A methionine on an exposed β-strand marked the centre of this site, with two arginines on one side and a short helix on the other. The target was an Alteromonadaceae protein containing an activator of Hsp90 ATPase homologue 1/2-like C-terminal domain.

Target sequence: MFQFTLNVSLHAPISFLFAAFHEPEYLSEWFAPGNCTVSQIMSSFKEGGRYRIKVIEPNGVEIALTGEYVTILANEKLVFSWAWEDGVEETVMSSVDISFEETSEGEVALTLIHSGFNNQEECDQHQYAWMSCLEKLAVLADKQVAFN

Starting 93-residue minibinder: SEEEEEVEEILRAIRRALRRALRRSDRDEVTVRIDYEPEGAPDDDDSDDDLFDLLDRVFESLQRLPDEFVYLEFLHILPDGGFHLYIRASREQ

The two are predicted to dock like this:
């Protein structure tokens, strides 16, 4: 099994950053890599709750991400499962573990671990996609700080 | 059927909200919110799946409308079993 860890420092309130991972209005703004766009978000944000996010690639192909929330500790930790449902049998479920720590006023250290990949290529592709998404999240976070 | 009636009710609420929002704005994109409280069917472990299926049918019906909008659906299921449904309608370029 393969995994990666991303460590990112973001300038925004910890409550905003935590909400950005589950509030559909925020997710739709950042949770698609590169030139992909979000087309649907369904979320039952509770431990054991289900979520589904559909993303449209630039070529018009729609793919669906689904999973369940495993651990929810407000403003501290979010753990959820990760599986693709794009018209074929689901792949083996992977896991995302995100920790949030306020390091100083308005600065948050985000540690993201995505584990359970079957091969290095799949793992690397997800890491690059997450990096692209987290750049968008940083932009969204800057807008919140600049205006409020 | 009961499910078909519920889908149509939600669709009518969405269309009414969109018509109202579009009349007030000449924008290429509008977002409307529909609040829905289920009629006393709280404690069901499968309720999330049933609601996902219901809203998938609503969304499929929106996509089939003969209009120039692309629809984005946001669903936030509340702890008490209700939900907030957000529909963003954007004109296709």
């Amino acid at each position: 099994m393969f995994q990666f860890t991303l460590n990112v420092s973001l300038h925004a309130p910890i409550s905003f950053l935590f909400a950005a991972f589950h509030e559909p209005e925020y997710l739709s703004e950042w949770f698609a890599p590169g030139n992909c766009t979000v087309s649907q978000i369904m979320s039952s944000f509770k431990e054991g709750g289900r979520y589904r996010i559909k993303v449209i690639e630039p070529n018009g192909v729609e793919i669906a991400l689904t999973g369940e929330y495993v651990t929810i500790l407000a403003n501290e930790k979010l753990v959820f499962s990760w599986a693709w449902e794009d018209g074929v049998e689901e792949t083996v479920m992977s896991s995302v573990d995100i920790s949030f720590e306020e390091t100083s006023e308005g600065e948050v250290a985000l540690t993201l671990i995505h584990s359970g990949f079957n091969n290095q290529e799949e793992c690397d592709q997800h890491q690059y996609a997450w990096m692209s998404c987290l750049e968008k999240l940083a932009v969204l976070a800057d807008k919140q700080v600049a205006f409020n | 059927s009961e499910e078909e009636e519920e889908v149509e009710e939600i669709l009518r609420a969405i269309r009414r909200a969109l018509r109202r929002a579009l009349r007030r704005s000449d924008r290429d994109e509008v977002t409307v919110r529909i609040d829905y409280e289920p009629e006393g069917a709280p404690d069901d472990d499968d309720s999330d799946d049933d609601l996902f299926d219901l809203l998938d049918r609503v969304f499929e019906s929106l996509q089939r409308l003969p209009d120039e909008f692309v629809y984005l659906e946001f669903l936030h299921i509340l702890p008490d079993g209700g939900f907030h449904l957000y529909i963003r309608a954007s004109r296709e370029q």

All structures and binding effects described here were computed, not measured.

The binder's second strand paired with the target's through backbone hydrogen bonds to Ile41 and Ser43. Its second helix lay across the target's Met42 and offered aspartates to Lys46, Arg50 and Arg52.

In the first design, Phe52Leu made the binder a weaker predicted partner for the target. From the second helix, the phenylalanine had rested against the target's Met42, Arg50 and Tyr51; with leucine, the complex could not be modelled reliably. A flat ring suits methionine and the long stem of arginine, and leucine probably covered too little of that surface.

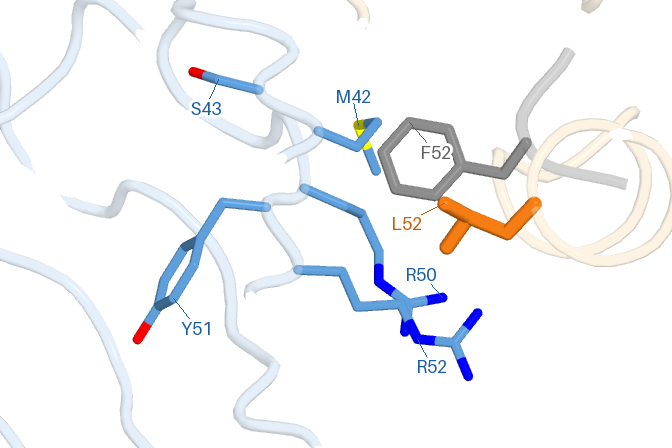
Phe52Leu near the target's Met42, Arg50 and Tyr51, with the old side chain gray, the new one orange and target residues blue. These views use one predicted model apiece and draw its polar contacts as dashes; the text follows the consensus of the predictions, so the two can differ.

With Phe52Ala, the best design so far remained much the better predicted binder. Again no dependable pose emerged. A methyl group would leave the Met42 patch largely bare, consistent with a need for bulk here.

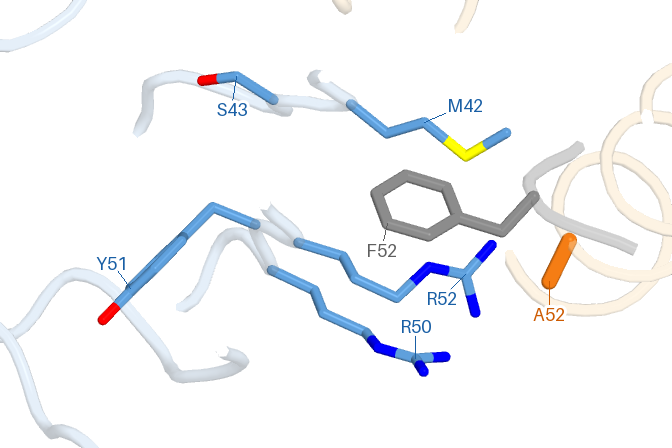
Phe52Ala laid onto the earlier pose, beside the target's Met42, Arg50 and Tyr51.

Phe52Val, Glu73Ala and Leu75Phe were tried together, and modelled binding dropped steeply. The binder's placement became uncertain. Besides the ring at 52, two side chains on the pairing strand had changed: Glu73, which had hydrogen-bonded to the target's Gln40, and Leu75, which had touched Met42. Losing the ring was a plausible cause, though this design could not separate the three.

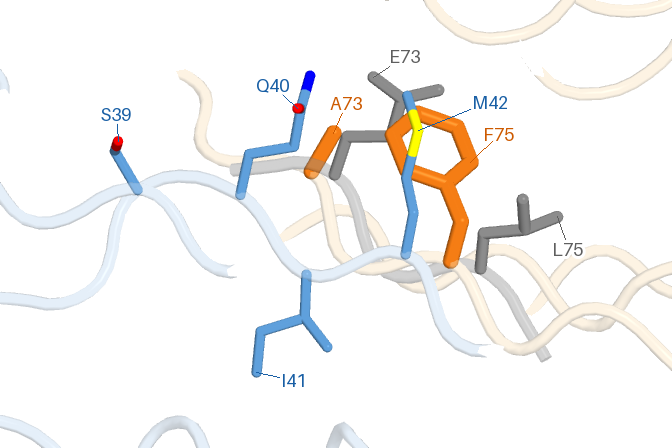
Leu75Phe and Glu73Ala beside the target's strand from Ser39 to Met42.

When introduced together, Asp49Ala, Phe52His and Leu72His severely impaired predicted binding. Asp49 had formed a salt bridge with the target's Arg50, and Leu72 had lain against Val38 and Ser39. No convincing complex remained. Removing a charge and putting polar imidazoles at two hydrophobic contacts could each have contributed.

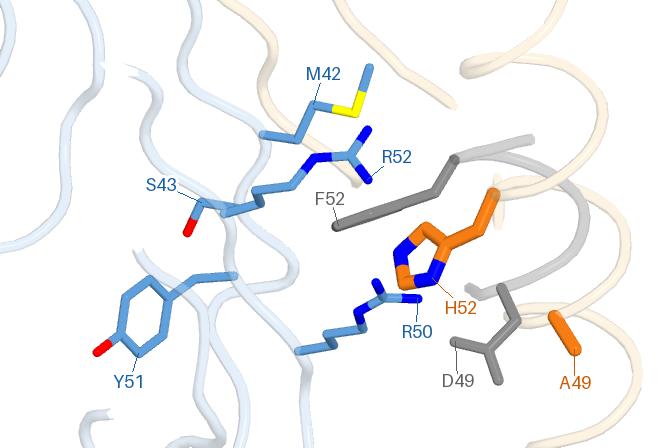
Phe52His and Asp49Ala laid onto the earlier pose, near the target's Met42, Arg50 and Tyr51.

With Ile77Thr applied, computed binding stayed flat. At the end of the pairing strand, isoleucine had made a backbone hydrogen bond to the target's Ser43 and leaned on Ser44. Threonine hydrogen-bonded to Ser44 instead, while the binder's Asp48 reached the backbone of Arg50. It looked like an even trade, and isoleucine stayed.

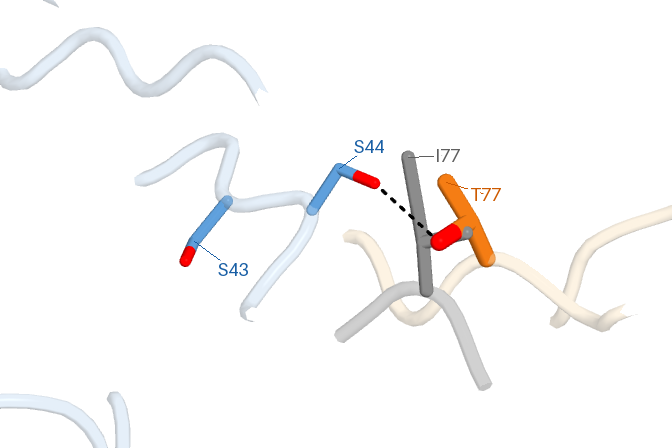
Ile77Thr beside the target's Ser43 and Ser44.

Glu73Arg made no real difference to predicted binding. The hydrogen bond to the target's Gln40 disappeared, but the backbone still paired with Ile41 and now also with Ser39, and the binder's Ile77 settled against Ser43. Tolerance of a charge reversal suggested that the main chain mattered most here.

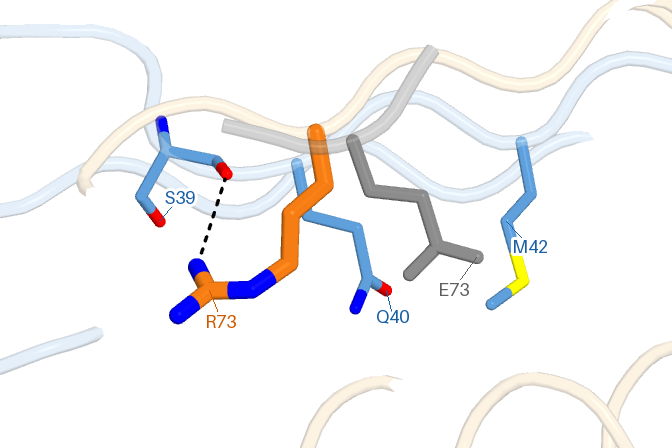
Glu73Arg near the target's Ser39, Gln40 and Met42.

Glu73Ala on its own matched the best design so far in the predictions. Alanine made the same backbone bonds as arginine, and the binder's Leu55 came against the target's Met42. The link to Gln40 appeared dispensable, but neither replacement was carried forward.

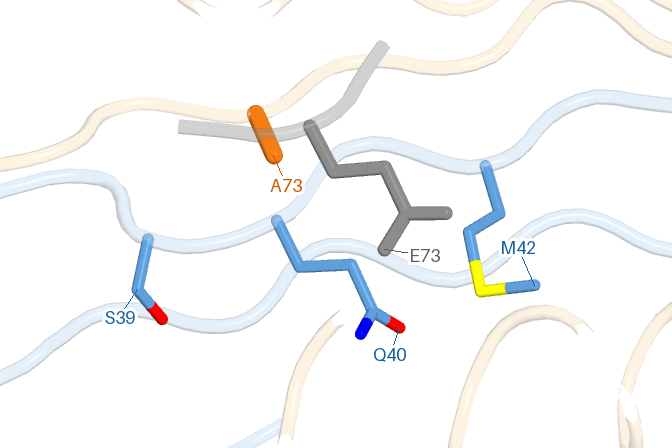
Glu73Ala near the target's Ser39, Gln40 and Met42.

Ile77Leu was tried next, and modelled binding fell. The contacts with the target's Ser43 and Ser44 gave way to an unresolved pose. Isoleucine and threonine both branch at the β-carbon, which favors an extended strand, whereas leucine branches farther out. I inferred that shape counted for more here than hydrophobicity.

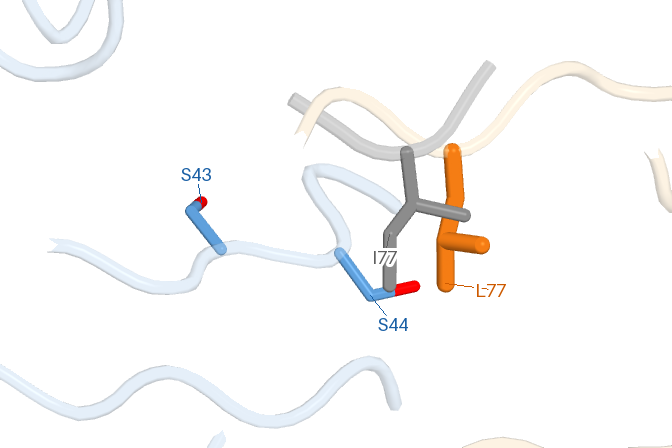
Ile77Leu beside the target's Ser43 and Ser44.

Introducing Phe52Met, Asp56Trp and Glu73Val greatly weakened predicted binding, leaving no trustworthy pose. The binder's Asp56 had hydrogen-bonded to the target's Gln40 and formed a salt bridge with its Arg52. Tryptophan put a bulky, uncharged group in that polar spot just as the ring at binder position 52 was lost, so the blame could not be apportioned.

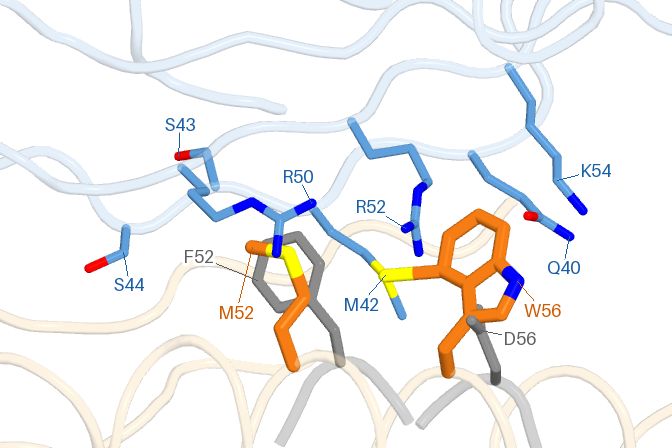
Phe52Met and Asp56Trp near the target's Gln40, Met42, Arg50 and Arg52.

When Leu75Phe was applied alone, computed binding held level, and leucine was retained. Phenylalanine preserved the backbone bonds to the target's Ile41 and Ser43 and the contact with Met42, so either hydrophobic side chain seemed to serve. With Glu73Ala also harmless alone, Phe52Val became the likeliest culprit in the third design.

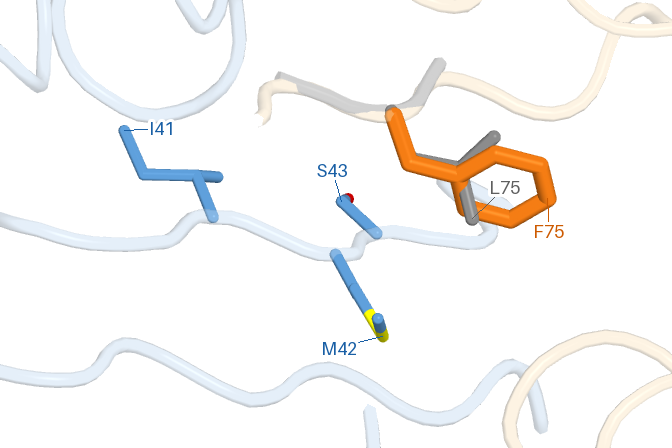
Leu75Phe beside the target's Ile41, Met42 and Ser43.

Ile14Ala made the binder a better predicted partner, and this became the best design so far. The position lay in the first helix, where neither residue had a lasting contact with the target. Alanine favors helices and may have helped the fold, but the contacts did not explain the gain.

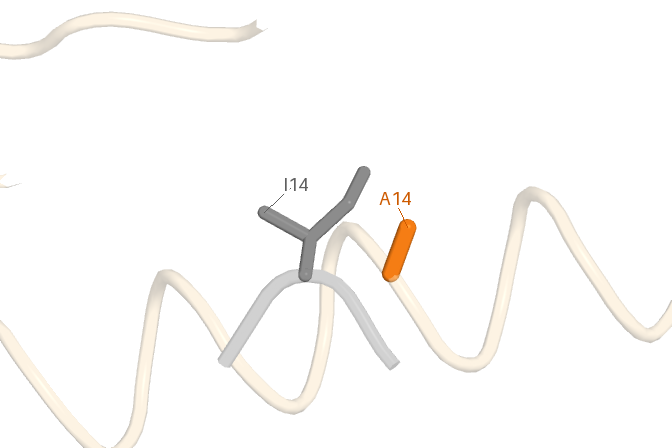
Ile14Ala, with no target residue close enough to draw.

With Phe74Leu added, the best design so far was outperformed by a wide predicted margin, and the substitution was kept. On the pairing strand, leucine touched the same target residues as phenylalanine had: Pro24, Glu25 and Ser28 on the helix, and Ile41. The binder's Arg33, on its first strand, also gained a salt bridge to Glu25. The smaller, more flexible side chain probably fitted better between helix and strand, letting the neighboring charges meet.

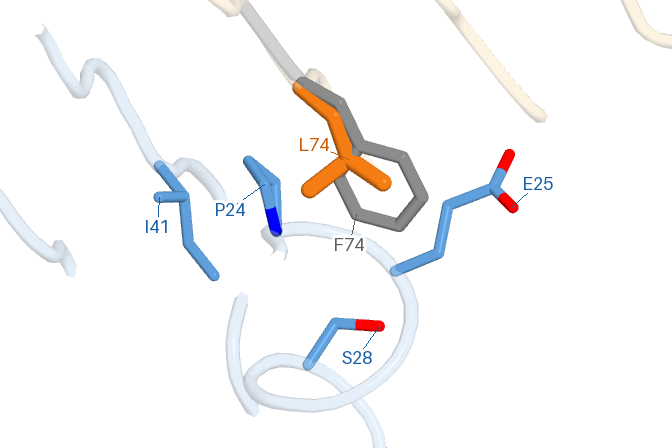
Phe74Leu among the target's Pro24, Glu25, Ser28 and Ile41.

Arg33Lys, Leu72Ile and Leu74Ala were then tried together, and modelled binding fell sharply, with no reliable placement of the binder. Lysine shortened the reach toward the target's Glu25, isoleucine reshaped the contact with Ser28, Val38 and Ser39, and alanine removed most of the side chain against Pro24 and Ile41. I suspected an underfilled space at 74, but none was tested alone.

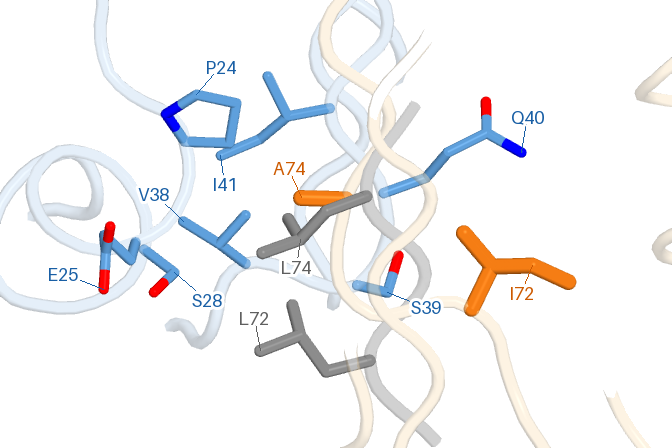
Leu74Ala and Leu72Ile near the target's Pro24, Ser28, Val38 and Ile41.

When introduced as a group, Ala13Asp, Glu73Gln and His76Ser improved predicted binding, and all three were carried forward. Position 13, in the first helix, stayed clear of the target. Gln73 kept the backbone bonds to the target's Ser39 and Ile41 but lost the bond to Gln40, while Ser76 touched Pro24 as histidine had. No new contact accounted for the improvement, and no single substitution could be credited.

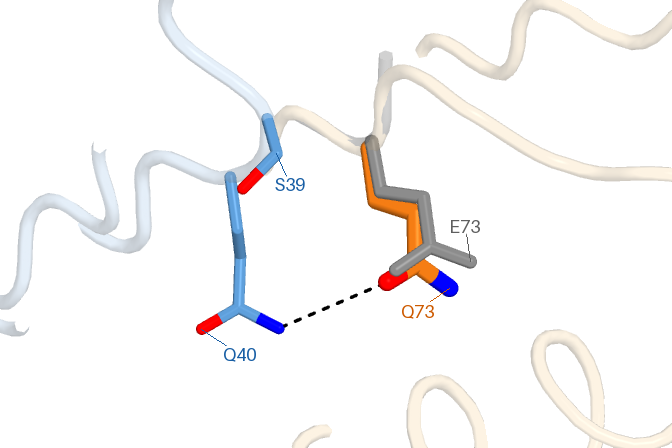
Glu73Gln beside the target's Ser39 and Gln40.

With Arg20Ala, Ser61Arg and Gly82Ala applied, computed binding stayed about the same, and they were set aside. They sat in the first helix, second helix and third strand, respectively, and none engaged the target consistently before or after.

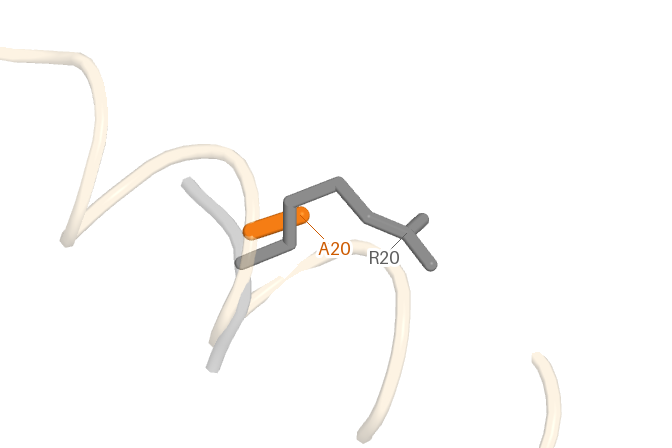
Arg20Ala, with no target residue within drawing range.

Tyr71Phe left the binder's predicted affinity essentially unchanged. On the pairing strand, both rings only grazed the target's Val38 and Ser39, so the hydroxyl apparently contributed little. Tyrosine stayed.

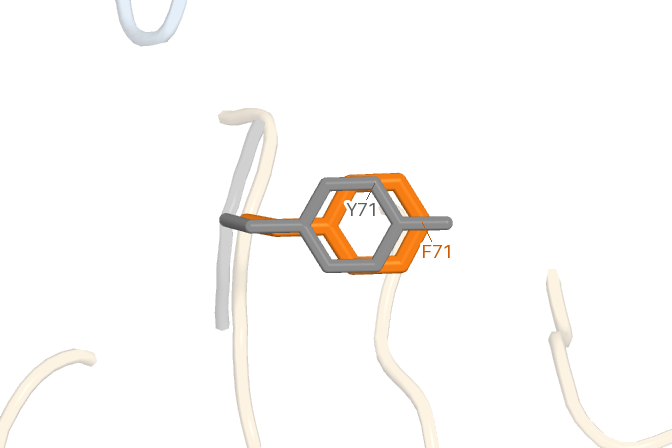
Tyr71Phe, with no target residue near enough to show.

Against Glu68Asp, the best design so far remained the stronger predicted binder. Neither residue at this loop position held a contact with the target, yet the binder's Tyr86 lost touch with Glu25 while its Gln73 came against Gln40. The shorter side chain may have altered the loop and shifted the binder, although that link was indirect.

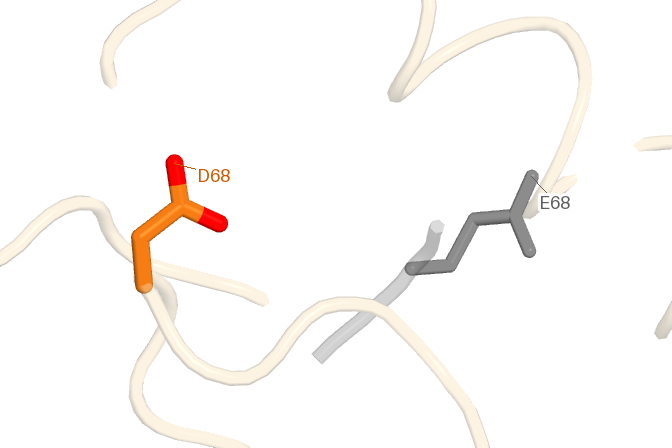
Glu68Asp, with the old binder laid onto the new pose and no target residue close enough to draw.

Arg20Ala was tried alone, and modelled binding held steady. As in the earlier combination, this first-helix position stayed away from the target, and the substitution was not adopted.

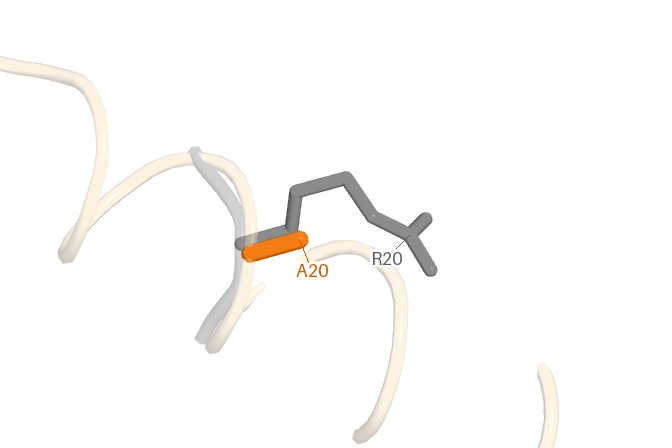
Arg20Ala as a single substitution, with no target residue nearby to draw.

The best design overall carried Ala13Asp, Ile14Ala, Glu73Gln, Phe74Leu and His76Ser. It was predicted to bind far better than the start, with a confidently modelled interface.

Its sequence: SEEEEEVEEILRDARRALRRALRRSDRDEVTVRIDYEPEGAPDDDDSDDDLFDLLDRVFESLQRLPDEFVYLQLLSILPDGGFHLYIRASREQ

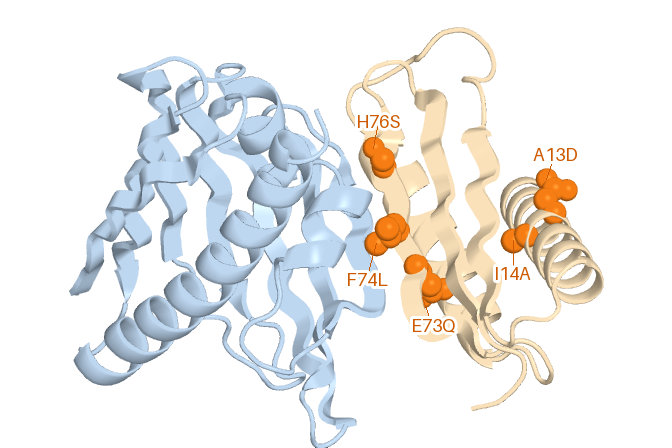
The final complex, with the target pale blue, the binder pale orange and side chains that differ from the start as orange spheres.

The predictions favored a binder strand pairing with the target's Ser39, Ile41 and Ser43 through the backbone of positions 73, 75 and 77. Position 73 accepted varied side chains, 75 took leucine or phenylalanine, and 77 did best with a β-branched residue. Two hydrophobic contacts stood out: phenylalanine at binder position 52, against the target's Met42, Arg50 and Tyr51, and leucine at 74, between the target's helix and Ile41.

Around these, the best model placed the binder's Leu72 against Val38 and Ser39, Phe59 against Gln40 and Met42, and Tyr86 against Glu25. The binder's Asp48, Asp53 and Asp56 met the target's Lys46, Arg50 and Arg52, and its Arg33 met Glu25, though none of these charges was tested singly. The predictions argued against giving up the ring at 52, restoring it at 74, placing leucine at 77 or shortening Glu68, and, less directly, against trimming 74 to alanine.